Biochemist: The target is a DUF1499 domain-containing protein from Rhodobacterales, and the sequence here may be one domain of it.
Target sequence: MIAGLGAGLAAAGVVAYVRLAPVDPARWHRPPPQQVHGDAGTVQGAVRDFAGVSLEQMDRIARAWPRTRPIAGSPGEGLVTYESRSAWIGFPDYTTLQAVPGGVRAHARQRFGRSDLGVNQARLDAWAAQLAGDR
Starting binder, an 84-residue minibinder: MSQTLKDILRILDEEFEEVPLTNPSNEVLMFLTVVKKAPDSPESREKIREMKEVIEDYESGEIPSEFAAMMKLYPLIFELAELQ

Predicted complex (target, then binder):
């Protein structure tokens, strides 16, 4: 069926695009959104403040996390952005960490699609748990 | 079978405490989040059964690769998420 072949090629094209599309770091390497009264519903992905930790501590966790690599910034600059990819399709998520007074602010969100199904919040929660057990 | 599929199967069997948190893939996190939030309903249980069947078909060789199994699992996990 010609229609079936066209749908199969389109699906393969989407997977290839997800895996191979170059990243523009400037699109993702931005300070996490401020958590301002009444605006939480406009934040895509997950935003979390980590009290009492340094950006260097969180950088170590992020760099050790599976399929996660830095794409811009550094702890010394006070802002770092990482790419995390799923194991099979390779869907990229981006996490930006910002040094703030008293800790670190994080924004984790997906590159493609409308919903991350809670993955970015779950990842930040796991980083929090690892900070508690770090040593 | 990869550690990712093993962890997903444990999640589908509701054996959450046996899924390690120190090294999860994004797929493991996705399945964990969606399955833990799924309503206790016949529709959710059927979707979970369908996903287990995909893994069984991979283990039996009816689905020839882990990538092919995951491609069948993705629509099922999204459908389960929509039942919330």
């Amino acid at each position: 069926m010609i229609a079936g072949l066209g749908a199969g090629l389109a699906a393969a094209g989407v997977v290839a695009y997800v895996r191979l599309a170059p990243v523009d770091p400037a699109r993702w390497h931005r300070p996490p959104p401020q958590q301002v009264h009444g605006d939480a519903g406009t934040v895509q992905g997950a935003v979390r403040d980590f009290a009492g930790v340094s950006l260097e501590q969180m950088d170590r966790i992020a760099r050790a996390w599976p399929r996660t690599r830095p794409i811009a910034g550094s702890p010394g600059e006070g802002l770092v952005t990482y790419e995390s990819r799923s194991a099979w399709i390779g869907f990229p998520d981006y996490t930006t960490l910002q040094a703030v007074p008293g800790g670190v602010r994080a924004h984790a969100r997906q590159r493609f699609g409308r919903s991350d199904l809670g993955v970015n919040q779950a990842r930040l929660d796991a980083w929090a748990a690892q900070l508690a057990g770090d040593r | 079978m990869s550690q990712t599929l093993k962890d997903i199967l444990r999640i589908l069997d509701e054996e959450f405490e046996e899924v390690p948190l120190t090294n999860p893939s994004n797929e493991v996190l996705m399945f964990l989040t969606v399955v833990k939030k799924a309503p206790d309903s016949p529709e959710s249980r059927e979707k979970i059964r369908e996903m287990k069947e995909v893994i069984e078909d991979y283990e039996s060789g009816e689905i020839p690769s882990e990538f092919a199994a995951m491609m069948k699992l993705y629509p099922l996990i999204f459908e389960l998420a929509e039942l919330q």
Every structure and every binding result we discuss is a computer prediction, not a laboratory measurement. The first mutant carries two mutations, N to W at position 26 and E to V at position 66. What were the old residues doing?

Structural biologist: Binder N26, on helix 2, hydrogen-bonds to target D93 and R123 and rests against S86 and V119. Binder E66, on helix 4, hydrogen-bonds to W88. The double mutant is predicted to bind worse, so the start remains the current lead. Its modelled pose is too uncertain to read new contacts from. Both mutations swap a polar side chain for one that cannot replace all those polar contacts, which may be the cost, but the pair can't be separated.

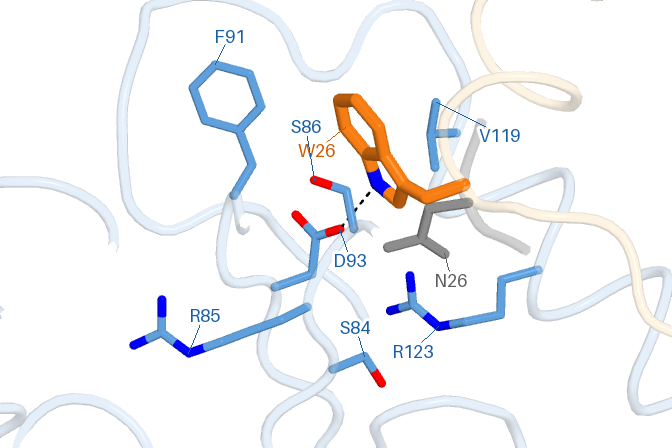
Binder mutation N26W near target residues S86, D93, V119 and R123, with the old side chain in gray, the new one in orange and the target in blue. Throughout, dashed lines are the polar contacts of just the one model drawn; the description keeps to bonds found in a majority of the models.

Biochemist: Now helix 4 again: M to I at position 71.

Structural biologist: M71 only grazes target I89. By the score the mutant is level with the current lead, which is kept. I71 makes no lasting contact with the target. One greasy side chain replaces another at a spot that touches little, so a small effect seems reasonable.

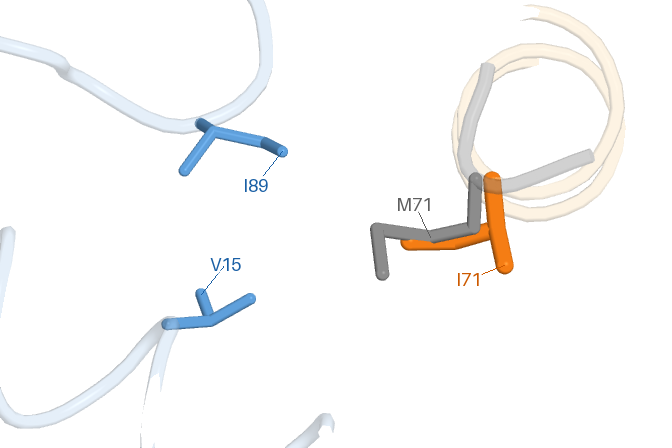
Binder mutation M71I, with target residues V15 and I89.

Biochemist: What about L to A at position 29, on helix 2?

Structural biologist: L29 lies against target A122 and the side chain of R123. The mutant underperforms in silico, and L29 stays. The model isn't sure enough of the pose to list A29's contacts. Alanine is much smaller, so lost contact area is a plausible reason.

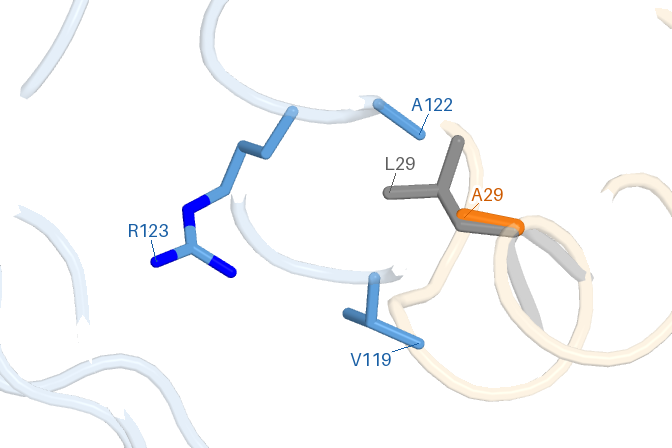
Binder mutation L29A, laid onto the earlier design's pose, near target residues V119, A122 and R123.

Biochemist: One turn further along helix 2, or nearly so, is M to F at position 30.

Structural biologist: M30 nestles against L117 and V119 of the target. With phenylalanine there, the mutant is inferior by the score and is dropped. Again the predicted pose is unreliable. A stiffer, aromatic side chain may not fit where flexible methionine does, but no contacts are available to confirm that.

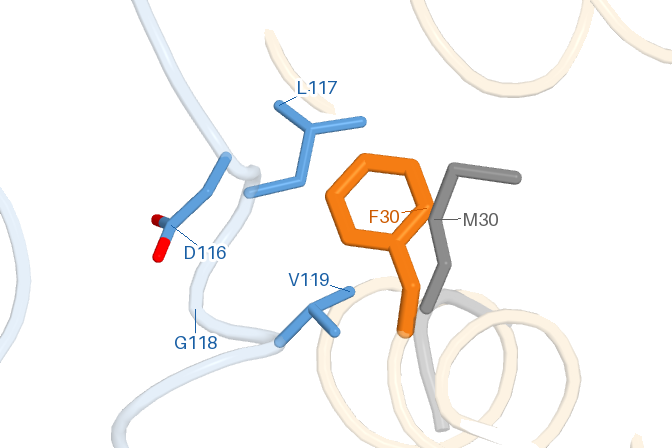
Binder mutation M30F, laid onto the earlier design's pose, near target residues L117, G118 and V119.

Biochemist: The next mutant has two acidic mutations on helix 2: N to D at position 26 and E to D at position 27.

Structural biologist: We've met N26's partners. E27 hydrogen-bonds to the side chain of S86 and to the backbone of A87 and W88, and also touches W88's side chain. The double mutant scores about the same as the current lead, so neither mutation is kept. D26 forms a salt bridge with R123 but sits near D93, another negative charge. D27 keeps the bond to A87's backbone and its contact with W88. Attraction to R123 and repulsion from D93 may roughly offset each other.

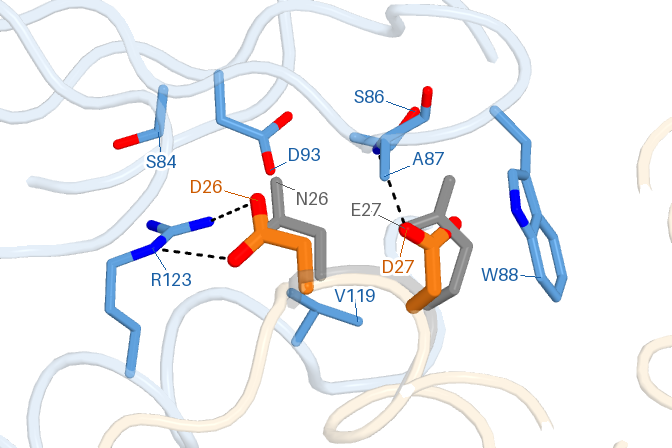
Binder mutations N26D and E27D, near target residues S86, A87, W88, D93 and R123.

Biochemist: And F to V at position 78, towards the end of helix 4?

Structural biologist: F78 presses on target L117. Shrinking it leaves the score essentially unchanged, and the current lead stands. V78 has only a marginal contact with L117, so this patch seems to contribute little to the prediction.

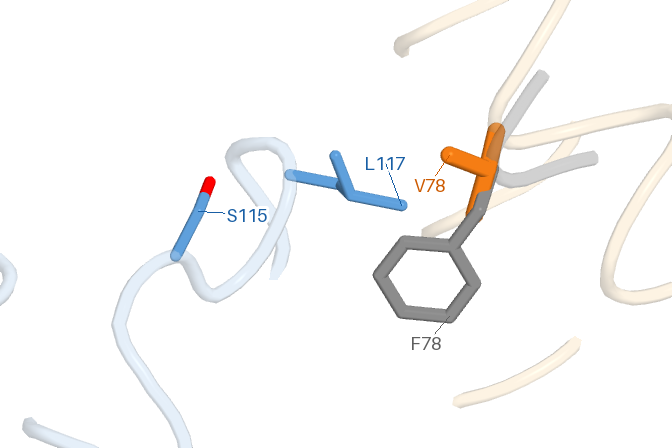
Binder mutation F78V, with target residues S115 and L117.

Biochemist: Then L to F at position 21, in the loop before helix 2.

Structural biologist: L21 just brushes W65. The mutant is predicted to bind better, and it becomes the current lead. Yet F21 has no lasting contact with the target, so the contacts don't explain the gain.

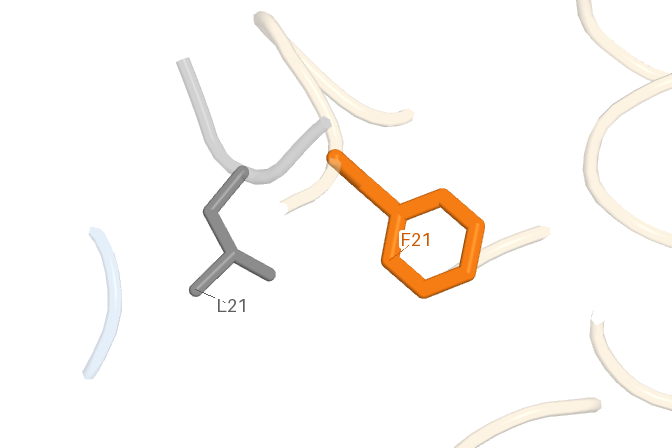
Binder mutation L21F, with no target residue close enough to be drawn.

Biochemist: With F21 in place, helix 1 gets T to E at position 4. What was the threonine touching?

Structural biologist: T4 sits against the target's W88. The glutamate mutant outperforms the current lead in silico and replaces it. E4 still touches W88 and adds a salt bridge with R67. Opposite charges meeting there are the likely benefit. Nearby, N23 and the backbone of P24 also pick up contacts with W65.

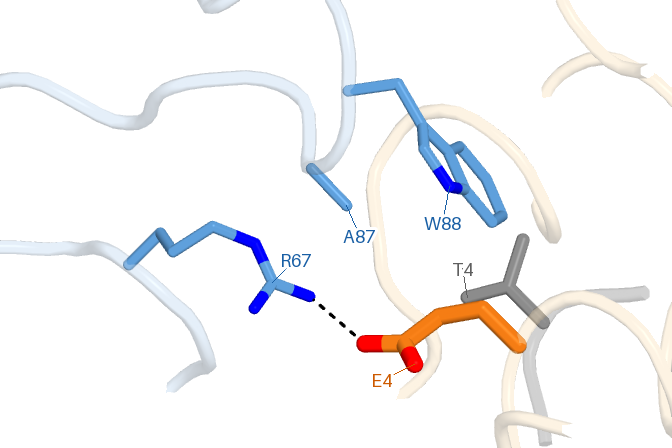
Binder mutation T4E, with target residues R67, A87 and W88.

Biochemist: Back to position 66, this time E to W.

Structural biologist: In this lead, E66 has only a slight contact with W88. The tryptophan mutant is far inferior by the score, and E66 stays. W66 does lie against W88, but F67 loses its own contact with W88, and P24's backbone loses its hydrogen bond to W65. The large side chain may disturb its neighbours more than its new contact repays.

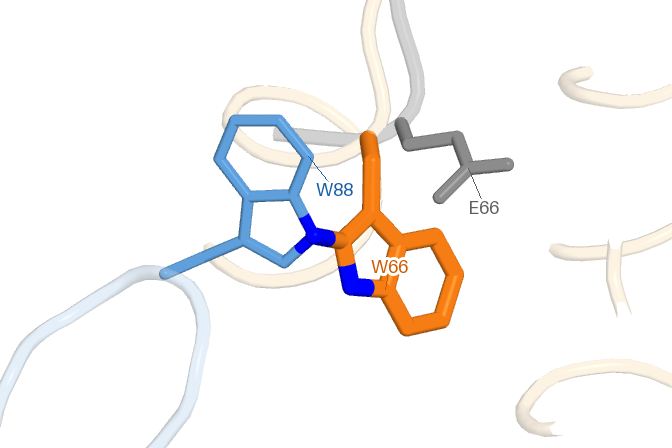
Binder mutation E66W, with target residue W88.

Biochemist: The next pair is on helix 2: E to D at position 27, and T to A at position 33.

Structural biologist: E27 has the same polar partners as before, S86 and the backbone of A87 and W88. T33 sits on target G118. Together the mutations are predicted to improve binding, and both carry forward. D27 keeps the hydrogen bond to A87's backbone and touches S86 and W88, while A33 still rests on G118. The list of contacts offers no clear reason, and the test doesn't show which mutation matters.

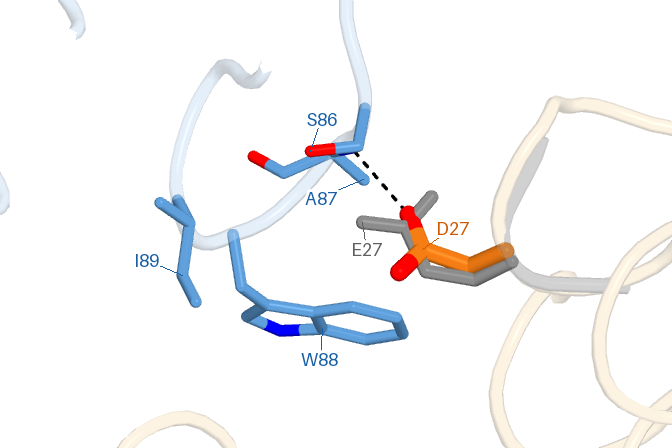
Binder mutation E27D, near target residues S86, A87, W88 and I89.

Biochemist: In the loop, P to V at position 24?

Structural biologist: P24 touches W65 and hydrogen-bonds to it through its backbone. The valine mutant ties with the current lead, so proline is retained. V24 keeps both interactions, which fits the small change, although N23 and S25 lose contacts with P66 and N23 also leaves W65.

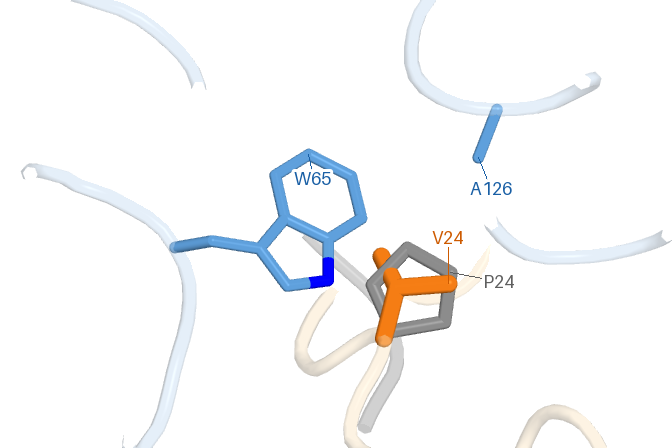
Binder mutation P24V, with target residues W65 and A126.

Biochemist: F to M at position 67, on helix 4.

Structural biologist: F67 lies against W88. Methionine makes no real difference to the score, and F67 remains. M67 holds the same contact, so either large, greasy side chain seems to serve here.

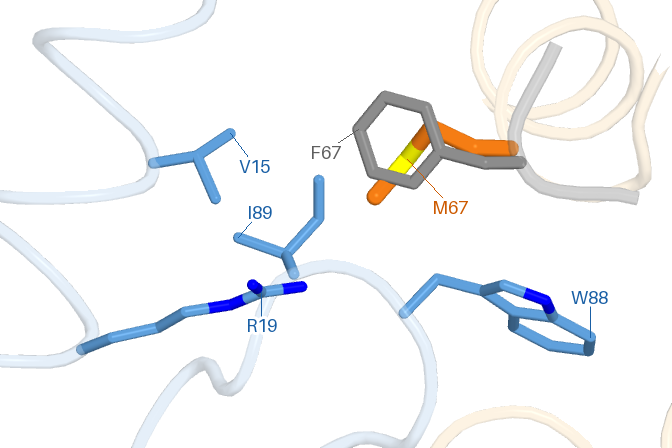
Binder mutation F67M, near target residues V15, R19, W88 and I89.

Biochemist: And L to I at position 5, on helix 1?

Structural biologist: L5 has a faint contact with W88. The mutant performs on a par with the current lead in silico and is not adopted. I5 sits more firmly on W88, but I8 loses its contact with the same tryptophan, so one may simply replace the other.

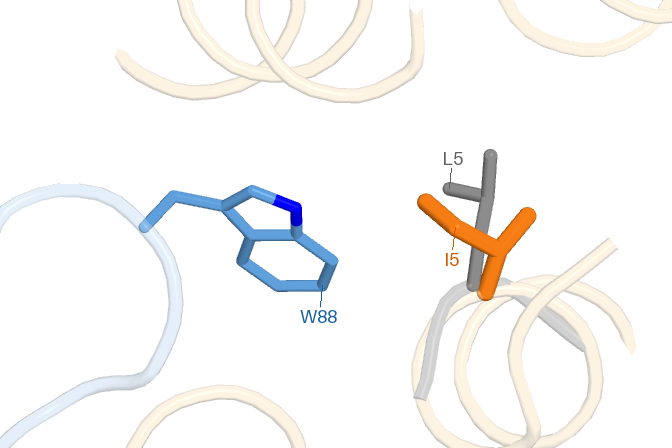
Binder mutation L5I, with target residue W88.

Biochemist: Valine at position 24 returns, now joined by S to Q at position 25.

Structural biologist: P24 has its W65 contacts, and S25 touches P66. This double mutant is predicted to bind worse, and the current lead holds. V24 keeps only the backbone hydrogen bond to W65, and Q25 shifts to A87. E4 also loses its salt bridge with R67, which may be part of the cost. P24V alone was neutral, so suspicion falls on S25Q or on the combination.

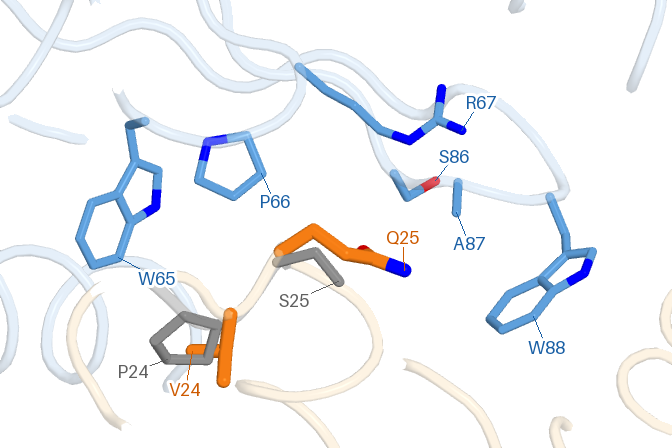
Binder mutations P24V and S25Q, near target residues W65, P66, R67, A87 and W88.

Biochemist: Another pair: E to Y at position 4, and L to F at position 29.

Structural biologist: E4 has the salt bridge with R67 and its contact with W88; L29 covers A122 and R123. The pair is far worse by the score and is rejected. Y4 exchanges the salt bridge for an uncharged hydrogen bond to R67, while F29 gains contacts with W65, V119 and A126. More contacts don't mean a better score here, and this mutant can't tell us which mutation hurts.

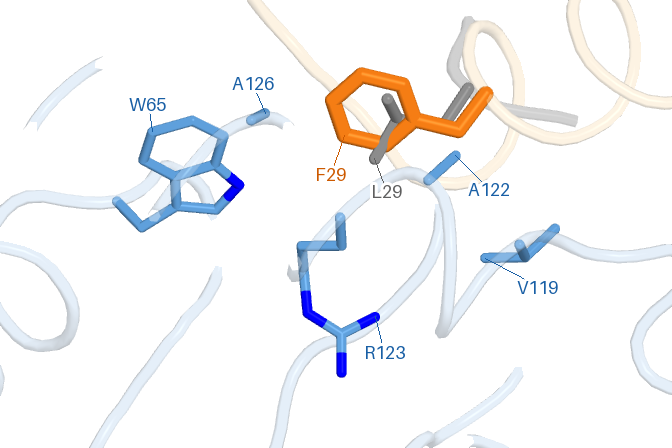
Binder mutation L29F, near target residues W65, V119, A122, R123 and A126.

Biochemist: Position 26 again, now N to R.

Structural biologist: N26 still bonds to D93 and R123. The arginine mutant is superior by the score and becomes the current lead. R26 forms a salt bridge with D93, hydrogen-bonds to Q110 and touches F91. It also sits near R123, a like charge, but the attraction to D93 and the longer reach probably outweigh that.

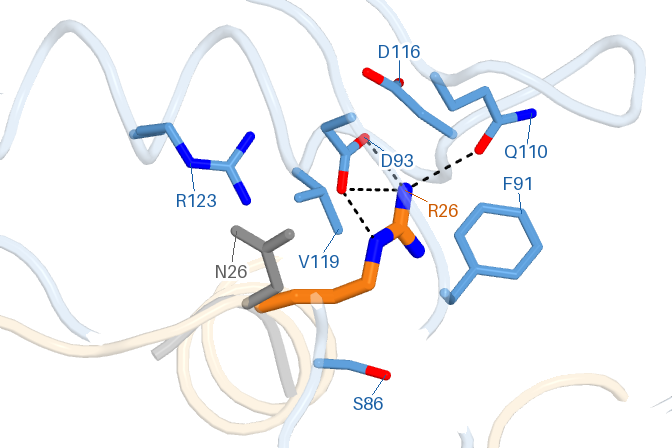
Binder mutation N26R, near target residues S86, F91, D93, Q110 and R123.

Biochemist: With R26 in the lead, the next mutant combines P to T at position 24 with Y to Q at position 74.

Structural biologist: P24 has its two W65 interactions, and Y74, on helix 4, only skims W88 and I89. The double mutant is predicted to bind far worse, so both old residues stay. T24 keeps the backbone hydrogen bond but not the side-chain contact with W65, and S25 loses its contacts with P66 and R67. Those losses may matter, but the two mutations can't be told apart.

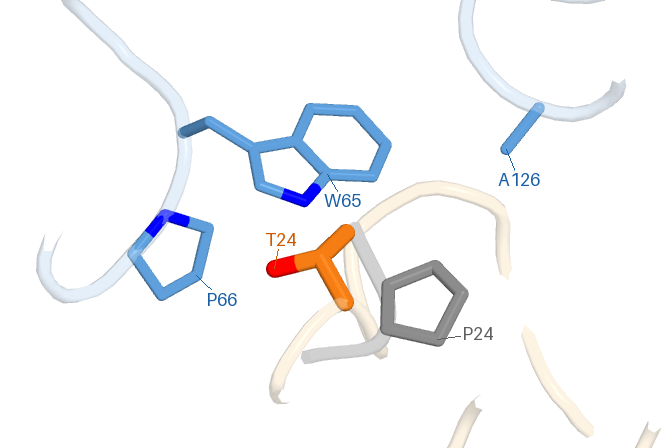
Binder mutation P24T, with target residues W65, P66 and A126.

Biochemist: L to F at position 29 comes back, this time alone.

Structural biologist: L29 still sits on A122 and R123. The mutant underperforms the current lead by a wide margin in silico, and leucine stays. F29 adds contact with V119, while S25 loses P66 and A81 loses L117. Since alanine also scored worse, leucine's size seems to suit this spot.

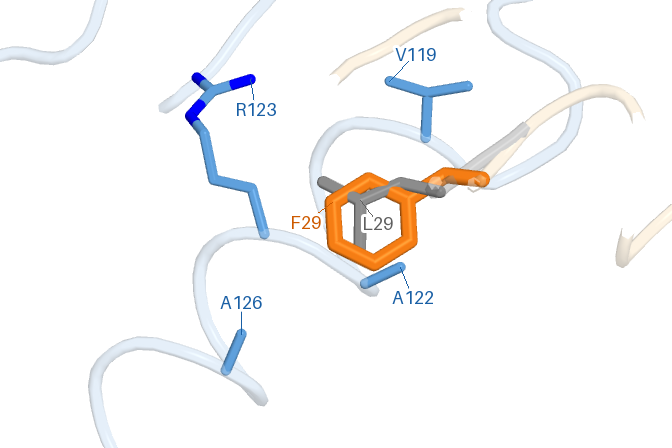
Binder mutation L29F, near target residues V119, A122, R123 and A126.

Biochemist: And R to D at position 26, reversing the charge?

Structural biologist: R26 has its salt bridge with D93 and hydrogen bond to Q110. The aspartate mutant is far inferior by the score, and R26 is kept. D26 pairs with R123 instead, but now faces D93 with a like charge and loses Q110 and F91. That is the likely reason.

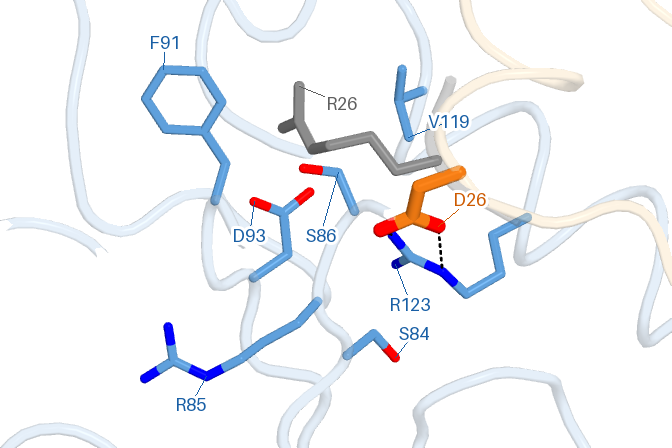
Binder mutation R26D, near target residues S86, F91, D93, V119 and R123.

Biochemist: So which design ends up best?

Structural biologist: The one with R26, which also carries E4, F21, D27 and A33. It is predicted to bind far better than the start, with a confidently modelled interface.
Final binder: MSQELKDILRILDEEFEEVPFTNPSRDVLMFLAVVKKAPDSPESREKIREMKEVIEDYESGEIPSEFAAMMKLYPLIFELAELQ

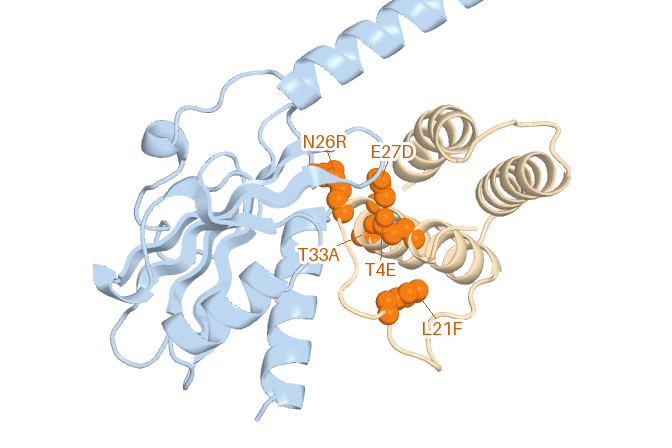
The whole final complex, with the target in pale blue, the binder in pale orange and the side chains that differ from the start as orange spheres.

Biochemist: What does this target want from a binder?

Structural biologist: The predictions favor charge pairing at two places. Position 26 wants a long, positive side chain that reaches D93 and Q110; aspartate there is far worse than arginine. Position 4 favors an acid facing R67 beside W88.

W88 is the central greasy surface, covered by I8, F67 and M70 among others. Position 67 accepts phenylalanine or methionine, but tryptophan at 66 is best avoided. On helix 2, position 29 wants leucine, neither smaller nor larger, against A122 and R123. Position 30 favors methionine over phenylalanine, near L117 and V119.

In the loop, P24 and S25 sit by W65 and P66. Valine at 24 is tolerated alone, but the changes paired with S25Q or Y74Q scored worse, so keeping the original residues is the cautious choice. D27 and A33 helped as a pair, with the credit unassigned, and F21's benefit remains unexplained. Positions 5, 71 and 78 tolerated the greasy swaps tried, so they look like poor places to seek large gains.